# Nanobody substitutions at an acidic helix of a DivIVA domain-containing protein

An aspartate on an acidic helix sits at the center of this site on a DivIVA domain-containing protein from Herbiconiux. All structures and binding outcomes here are computational predictions, plausible estimates rather than measured results.

Target sequence: MKSQDVQEKTFVGTKWREGYEIDQVDSLLARVQQTLVAYEEGRAASGGIVTADEVVRSRFDQTKFRAGYDQDQVDDFLDEVAVALREREAR

Starting nanobody: QVQLQESGGGLVQAGGSLRLSCVASGRTKSRPAMVWFRQAPGKERKFVAAIVRSFISYAESVKGRFTISRDNAKNTVHLQMNSLKPEDTAVYYCHSFRFGRRYDYWGKGTQVTVSS

Predicted starting complex, target first:
Amino acid sequence: MKSQDVQEKTFVGTKWREGYEIDQVDSLLARVQQTLVAYEEGRAASGGIVTADEVVRSRFDQTKFRAGYDQDQVDDFLDEVAVALREREAR
Amino acid sequence: QVQLQESGGGLVQAGGSLRLSCVASGRTKSRPAMVWFRQAPGKERKFVAAIVRSFISYAESVKGRFTISRDNAKNTVHLQMNSLKPEDTAVYYCHSFRFGRRYDYWGKGTQVTVSS
């Protein structure tokens, strides 16, 4: 997984079923992208670095009857993110 | 809950092969992330390989020698280890998780010893 994969990732929107708060998901993924950029550039961790454990422990407010992200798609992607971060951390 | 059980470890000469298995039992989730780690005595635990749906990743030190695969029908992940080196000597741990499901489990490990 590269930082560009995170930047380009899109999710199906929700409104009439339970979803995740868009801004909360986007905020976490911005930190993930910054972390992956740092690894790709060979830098020690700099501000905004997130760990695999922090990703796995993250929780998002749920939405209903307003815009949100599809929960299964976000969950599936965060599984991949967590593996990518664990791989970088345990090199 | 879920129990992960590794098997297939043992003593092998350098250049040999082993096949590790990790069997998940109990209330498993559909297609969780599956990761192999290894820990040599006195060393930090190191990433070896992972499979997440169709995404597969390997540590640089094992690329071309190790192959991860999954048998979803048996809730089993395998690690085929070829061209083994003394440096591969470690306890190999299976780790399984699924985001948002409170699903995060570790096996107890299986010892792999590669003699020169």

Numbering is sequential along each chain, not by an antibody scheme. In the starting complex that aspartate, target Asp79, met the nanobody's CDR2 and CDR3, while framework Phe37 and Phe47 covered the far end of the helix. Each variant was made from, and compared with, the best design so far.

## 1. Gly100 to Arg

Gly100, in CDR3, grazed target Asp75. With arginine there, the nanobody was less likely to bind, by the model. No reliable pose emerged; the loop may need glycine's small size or flexibility.

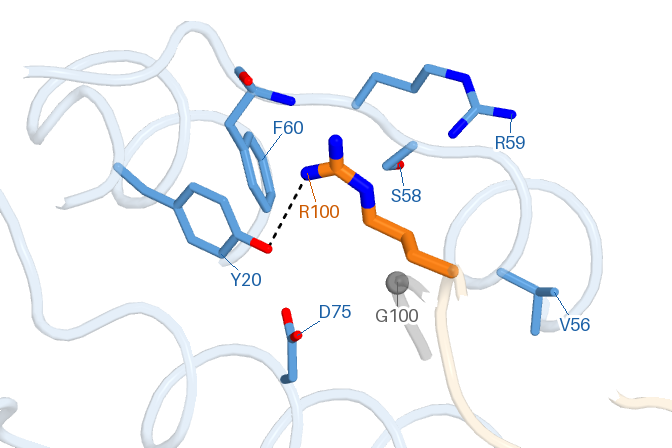
Gly100 to Arg near target Val56, Arg59 and Asp75, with the old side chain gray, the new one orange and target residues blue. The close-ups each come from a single predicted structure, whose polar contacts are dashed; only those that persist from model to model count as bonds in the text.

## 2. Arg98 to Glu

Arg98 of CDR3 formed salt bridges with target Asp76 and Asp79. The substitution was expected to reduce affinity, and the model could not place the variant confidently. A carboxylate facing these aspartates probably turned attraction into repulsion.

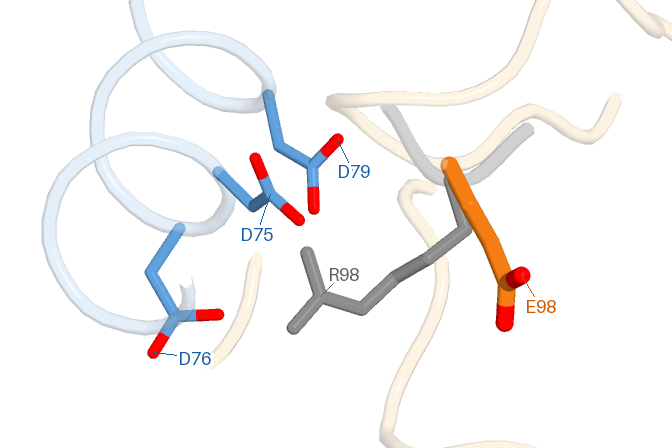
Arg98 to Glu, with the variant overlaid on the earlier pose beside target Asp75, Asp76 and Asp79.

## 3. Ser57 to Leu

In CDR2, Ser57 only brushed target Glu87. The leucine variant ranked better and was carried forward. Leu57 lay against target Val83 and Glu87, plausibly covering nonpolar surface that serine was too short to reach.

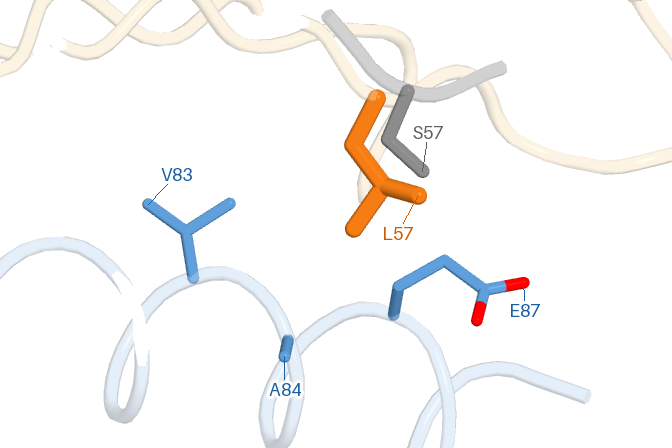
Ser57 to Leu beside target Val83, Ala84 and Glu87.

## 4. Pro32 to Ala

Pro32, in CDR1, had no lasting contact with the target. Predicted affinity was essentially unchanged, and the substitution was set aside. Alanine also stayed clear of the target, although neighboring binder Arg31 gained a salt bridge to target Asp76.

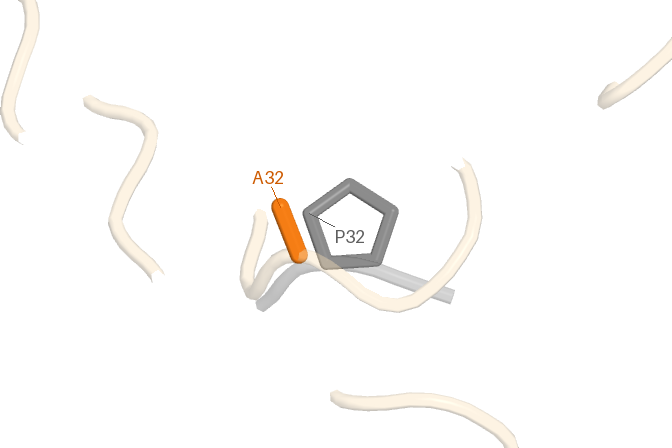
Pro32 to Ala, with no target residue near enough to show.

## 5. Ala50 to Ser and Arg98 to His

Ala50 of CDR2 rested on target Val83. Arg98 paired with target Asp76 and Asp79 and hydrogen-bonded to the Asp75 backbone. This variant was expected to be a much weaker binder and had no dependable pose. Losing arginine's charge would fit variant 2, but a polar serine against valine may also have contributed.

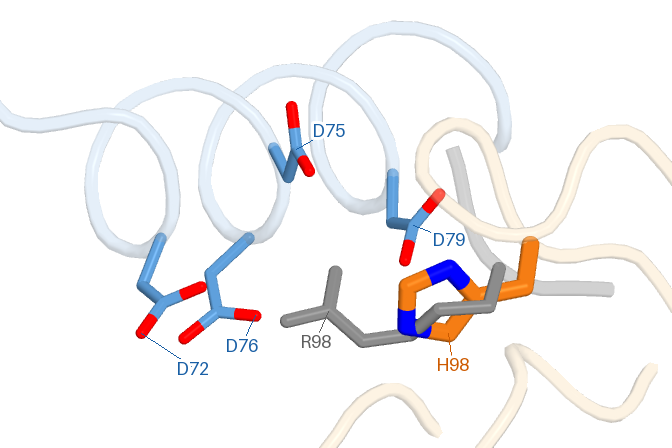
Arg98 to His near target Asp72, Asp75, Asp76 and Asp79.

## 6. Phe99 to His

Phe99 of CDR3 nestled among target Val56, Ser58, Phe60, Asp75 and Leu78, its backbone hydrogen-bonded to Asp79. Histidine was expected to enhance affinity and was retained. It preserved most of that packing and the backbone bond, adding hydrogen bonds to target Ser58 and Asp75. The pocket's polar rim apparently suited a ring able to bond with it.

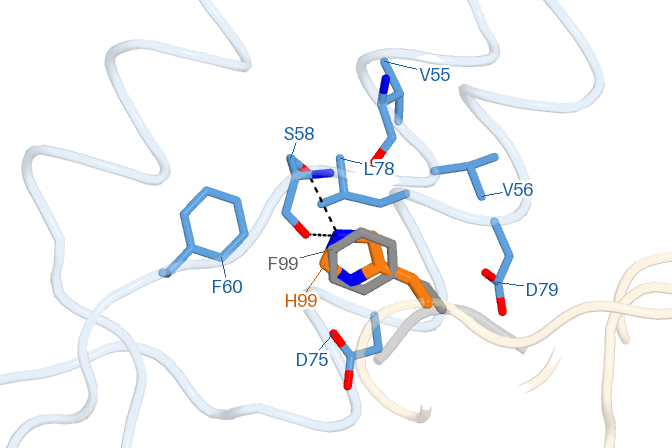
Phe99 to His among target Val56, Ser58, Phe60, Asp75, Leu78 and Asp79.

## 7. Arg102 to Leu

Arg102, in CDR3, made glancing contact with target Arg59. The variant ranked level with the best design so far and was not kept. Leucine's contact was equally faint, suggesting that removing the positive charge achieved little by itself.

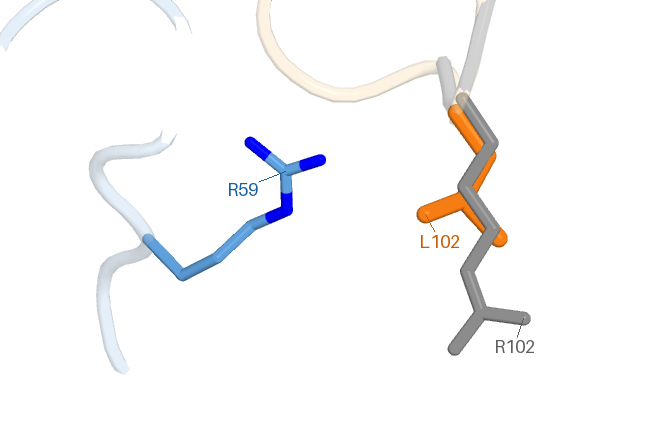
Arg102 to Leu near target Arg59.

## 8. Ala33 to Asp and Ala50 to Phe

Ala33 of CDR1 skimmed target Asp79, and Ala50 lay against target Val83. Together the substitutions made binding far less likely, by the model, which found no convincing pose. Aspartate may have repelled Asp79, or phenylalanine crowded Val83; their effects could not be separated.

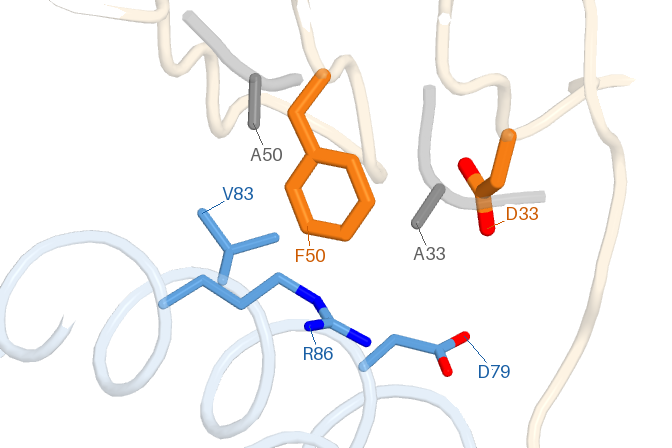
Ala33 to Asp and Ala50 to Phe near target Asp79, Val83 and Arg86.

## 9. Pro32 to Ala and Arg102 to Glu

Pro32 stood away from the target, while Arg102 just reached target Arg59. The variant was expected to be a stronger binder, and both substitutions were carried forward.

Neither new residue made a persistent contact. Elsewhere, binder Arg98 gained a salt bridge to target Asp72, binder Arg101 gained a backbone hydrogen bond to target Arg59, and binder Val52 left target Val83. Ala32 alone had been neutral in an earlier design, so a negative charge near Arg59 is a plausible cause, though Glu102 was never tested alone.

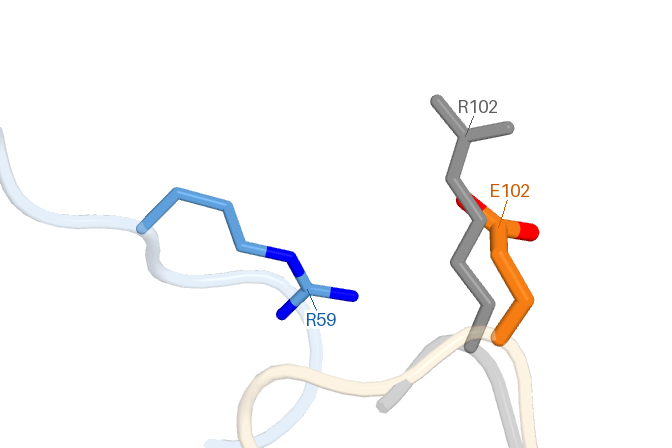
Arg102 to Glu near target Arg59.

## 10. Arg31 to Ala and Phe97 to Ile

Arg31 of CDR1 paired with target Asp76, and Phe97 of CDR3 covered target Val56, Asp79, Ala82 and Val83. The variant ranked far worse.

Ala31 merely brushed target Asp79, and Ile97 contacted only target Ala82 and Arg86. Binder Leu57 lost its packing against target Val83 and Ala84, while binder Asp104 paired with target Arg86 but approached the like-charged Asp53. Losing the Arg31 salt bridge, the ring, or both could explain the decline.

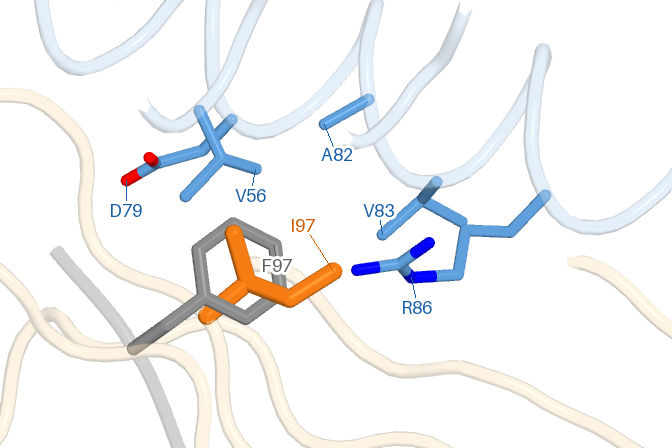
Phe97 to Ile among target Val56, Asp79, Ala82, Val83 and Arg86.

## 11. Lys29 to Glu

Lys29, in CDR1, did not engage the target. Reversing its charge left the nanobody about as likely to bind, by the model, and was not adopted. Glutamate also made no stable contact, probably lying too far out to matter.

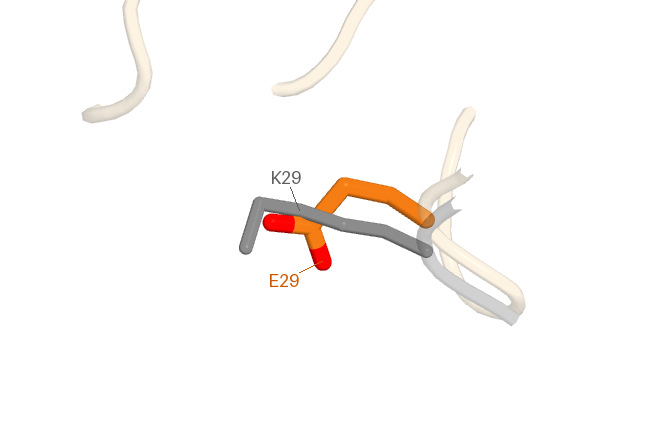
Lys29 to Glu, with no target residue within drawing range.

## 12. Ser30 to Asp

Ser30 of CDR1 lacked a consistent target contact. No real change in affinity was predicted, so serine stayed. Aspartate likewise remained off the interface, although binder Val52 regained contact with target Val83.

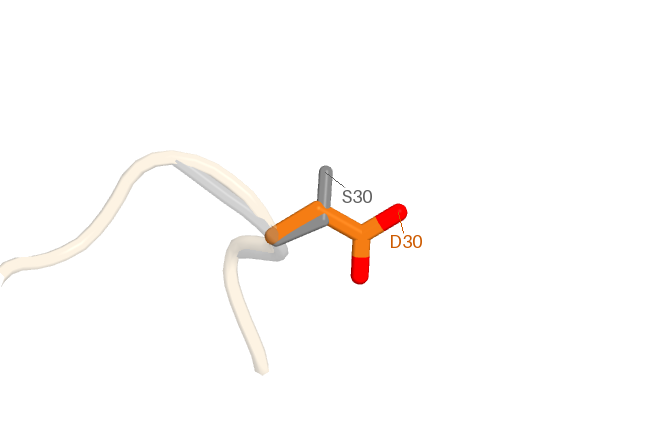
Ser30 to Asp, with no target residue close enough to appear.

## 13. Arg31 to His and Gly100 to Tyr

Arg31 formed a salt bridge with target Asp76, and Gly100 lightly touched target Tyr20, Arg59 and Asp75. The pair was expected to reduce affinity sharply.

Tyr100 leaned on target Arg59 and made a backbone hydrogen bond to target Val56, but His31 lost hold of the target. Binder Arg53, Arg98 and Arg101 also lost their respective links to target Glu80, Asp72 and Arg59. Either substitution could be responsible, since losing Arg31 echoed variant 10 and enlarging Gly100 echoed variant 1.

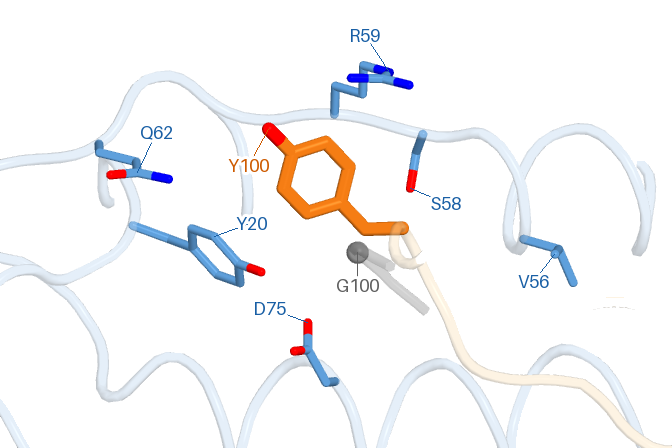
Gly100 to Tyr near target Tyr20, Val56, Arg59 and Asp75.

## 14. Ala33 to Arg

Ala33 sat at the edge of target Asp79. A much weaker binder was predicted with arginine in its place. Arg33 did form a salt bridge with Asp79, while binder Arg53 lost one with target Glu80. The long side chain may have disturbed an already crowded spot, despite its complementary charge.

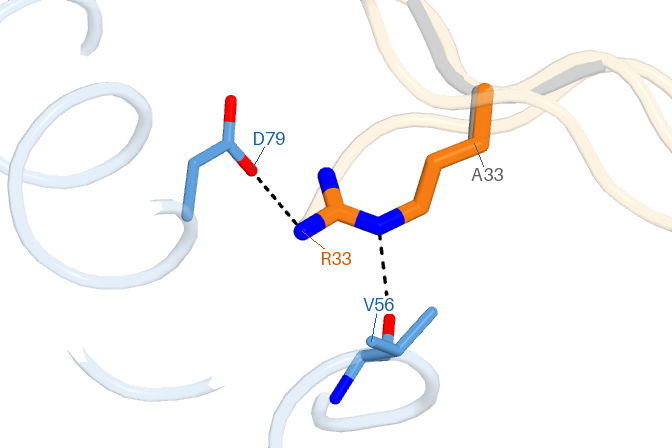
Ala33 to Arg near target Val56 and Asp79, with the old binder overlaid on the new pose.

## 15. Tyr58 to Lys and Phe97 to His

Tyr58 of CDR2 grazed target Glu87, and Phe97 lay over target Val56, Asp79, Ala82 and Val83. The variant was more likely to bind, by the model, and became the best design so far.

Lys58 made no regular contact. His97 kept the ring's packing and added hydrogen bonds to target Arg86 and the Asp79 backbone. Framework Phe37 and Lys46 reached target Ala90 and Arg91, respectively, although binder Leu57, Arg98 and Arg101 each gave up a contact. The histidine's bonds offer a reasonable explanation, but neither substitution was isolated.

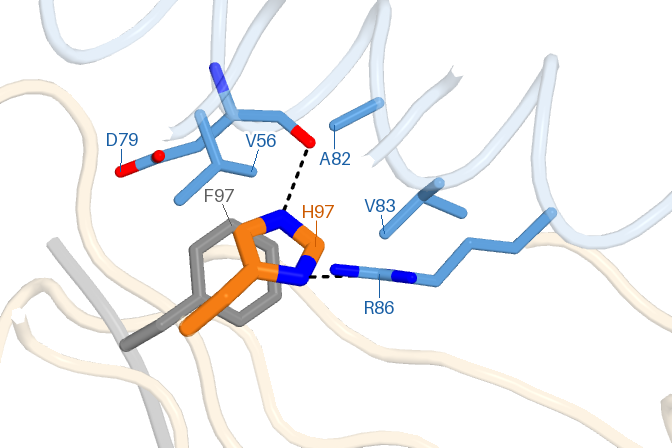
Phe97 to His among target Val56, Asp79, Ala82, Val83 and Arg86.

## 16. Phe55 to Tyr

Phe55, in CDR2, rested against target Glu80 and Val83. Tyrosine ranked much the same and was not taken forward. It kept that packing and hydrogen-bonded to the backbone of target Met1, a chain end perhaps too mobile to offer much.

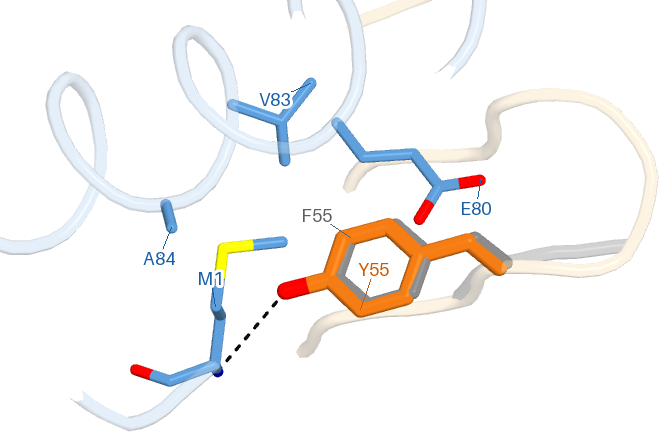
Phe55 to Tyr near target Met1, Glu80, Val83 and Ala84.

## 17. Arg101 to Asn

Arg101 of CDR3 formed a salt bridge with target Asp75. The variant was expected to bind about as strongly, and arginine was kept. Asn101 fell out of contact, while binder His99 gained packing against target Tyr20. The bridge was apparently dispensable, or its loss was offset.

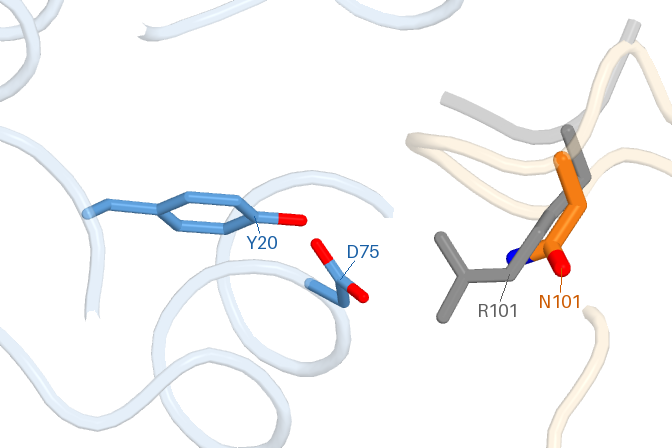
Arg101 to Asn near target Tyr20 and Asp75.

## The final design and what the target wants

Variant 15 was the best overall and ranked far better than the start, with a confidently predicted interface. It carried Ala32, Leu57, Lys58, His97, His99 and Glu102, the last of which formed a salt bridge with target Arg59 in this model.

Final sequence: QVQLQESGGGLVQAGGSLRLSCVASGRTKSRAAMVWFRQAPGKERKFVAAIVRSFILKAESVKGRFTISRDNAKNTVHLQMNSLKPEDTAVYYCHSHRHGREYDYWGKGTQVTVSS

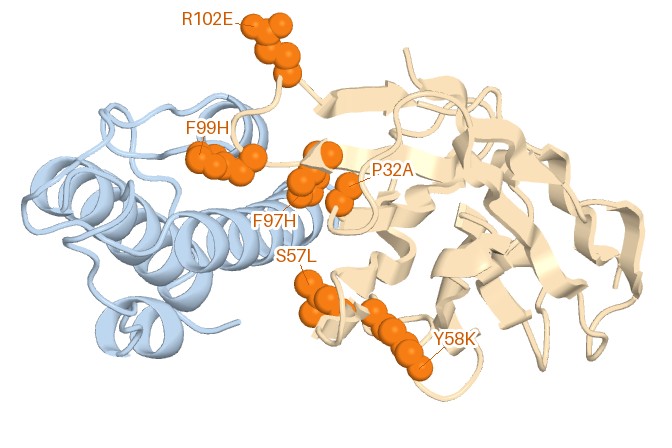
The final complex, with the target pale blue, the nanobody pale orange and side chains that differ from the start as orange spheres.

The predictions favor positive charge facing target Asp76 and Asp79, most clearly from binder Arg98, supported by Arg53 and probably Arg31. They favor a ring that both packs and hydrogen-bonds at binder position 99, in the pocket by target Ser58, Phe60 and Asp75, and probably at position 97, between target Asp79 and Arg86. Target Val83 appears to want nonpolar cover, supplied by binder Leu57 alongside Phe47, Ala50, Val52 and Phe55. An acidic residue at binder position 102 may suit target Arg59.

The predictions argue against removing the charge of binder Arg98 or enlarging binder Ala33 and Gly100, even with arginine near a target aspartate. Binder Ala50 is safest left alone, though it was changed only in pairs. The substitutions tried at binder positions 29, 30, 55 and 101 made little predicted difference.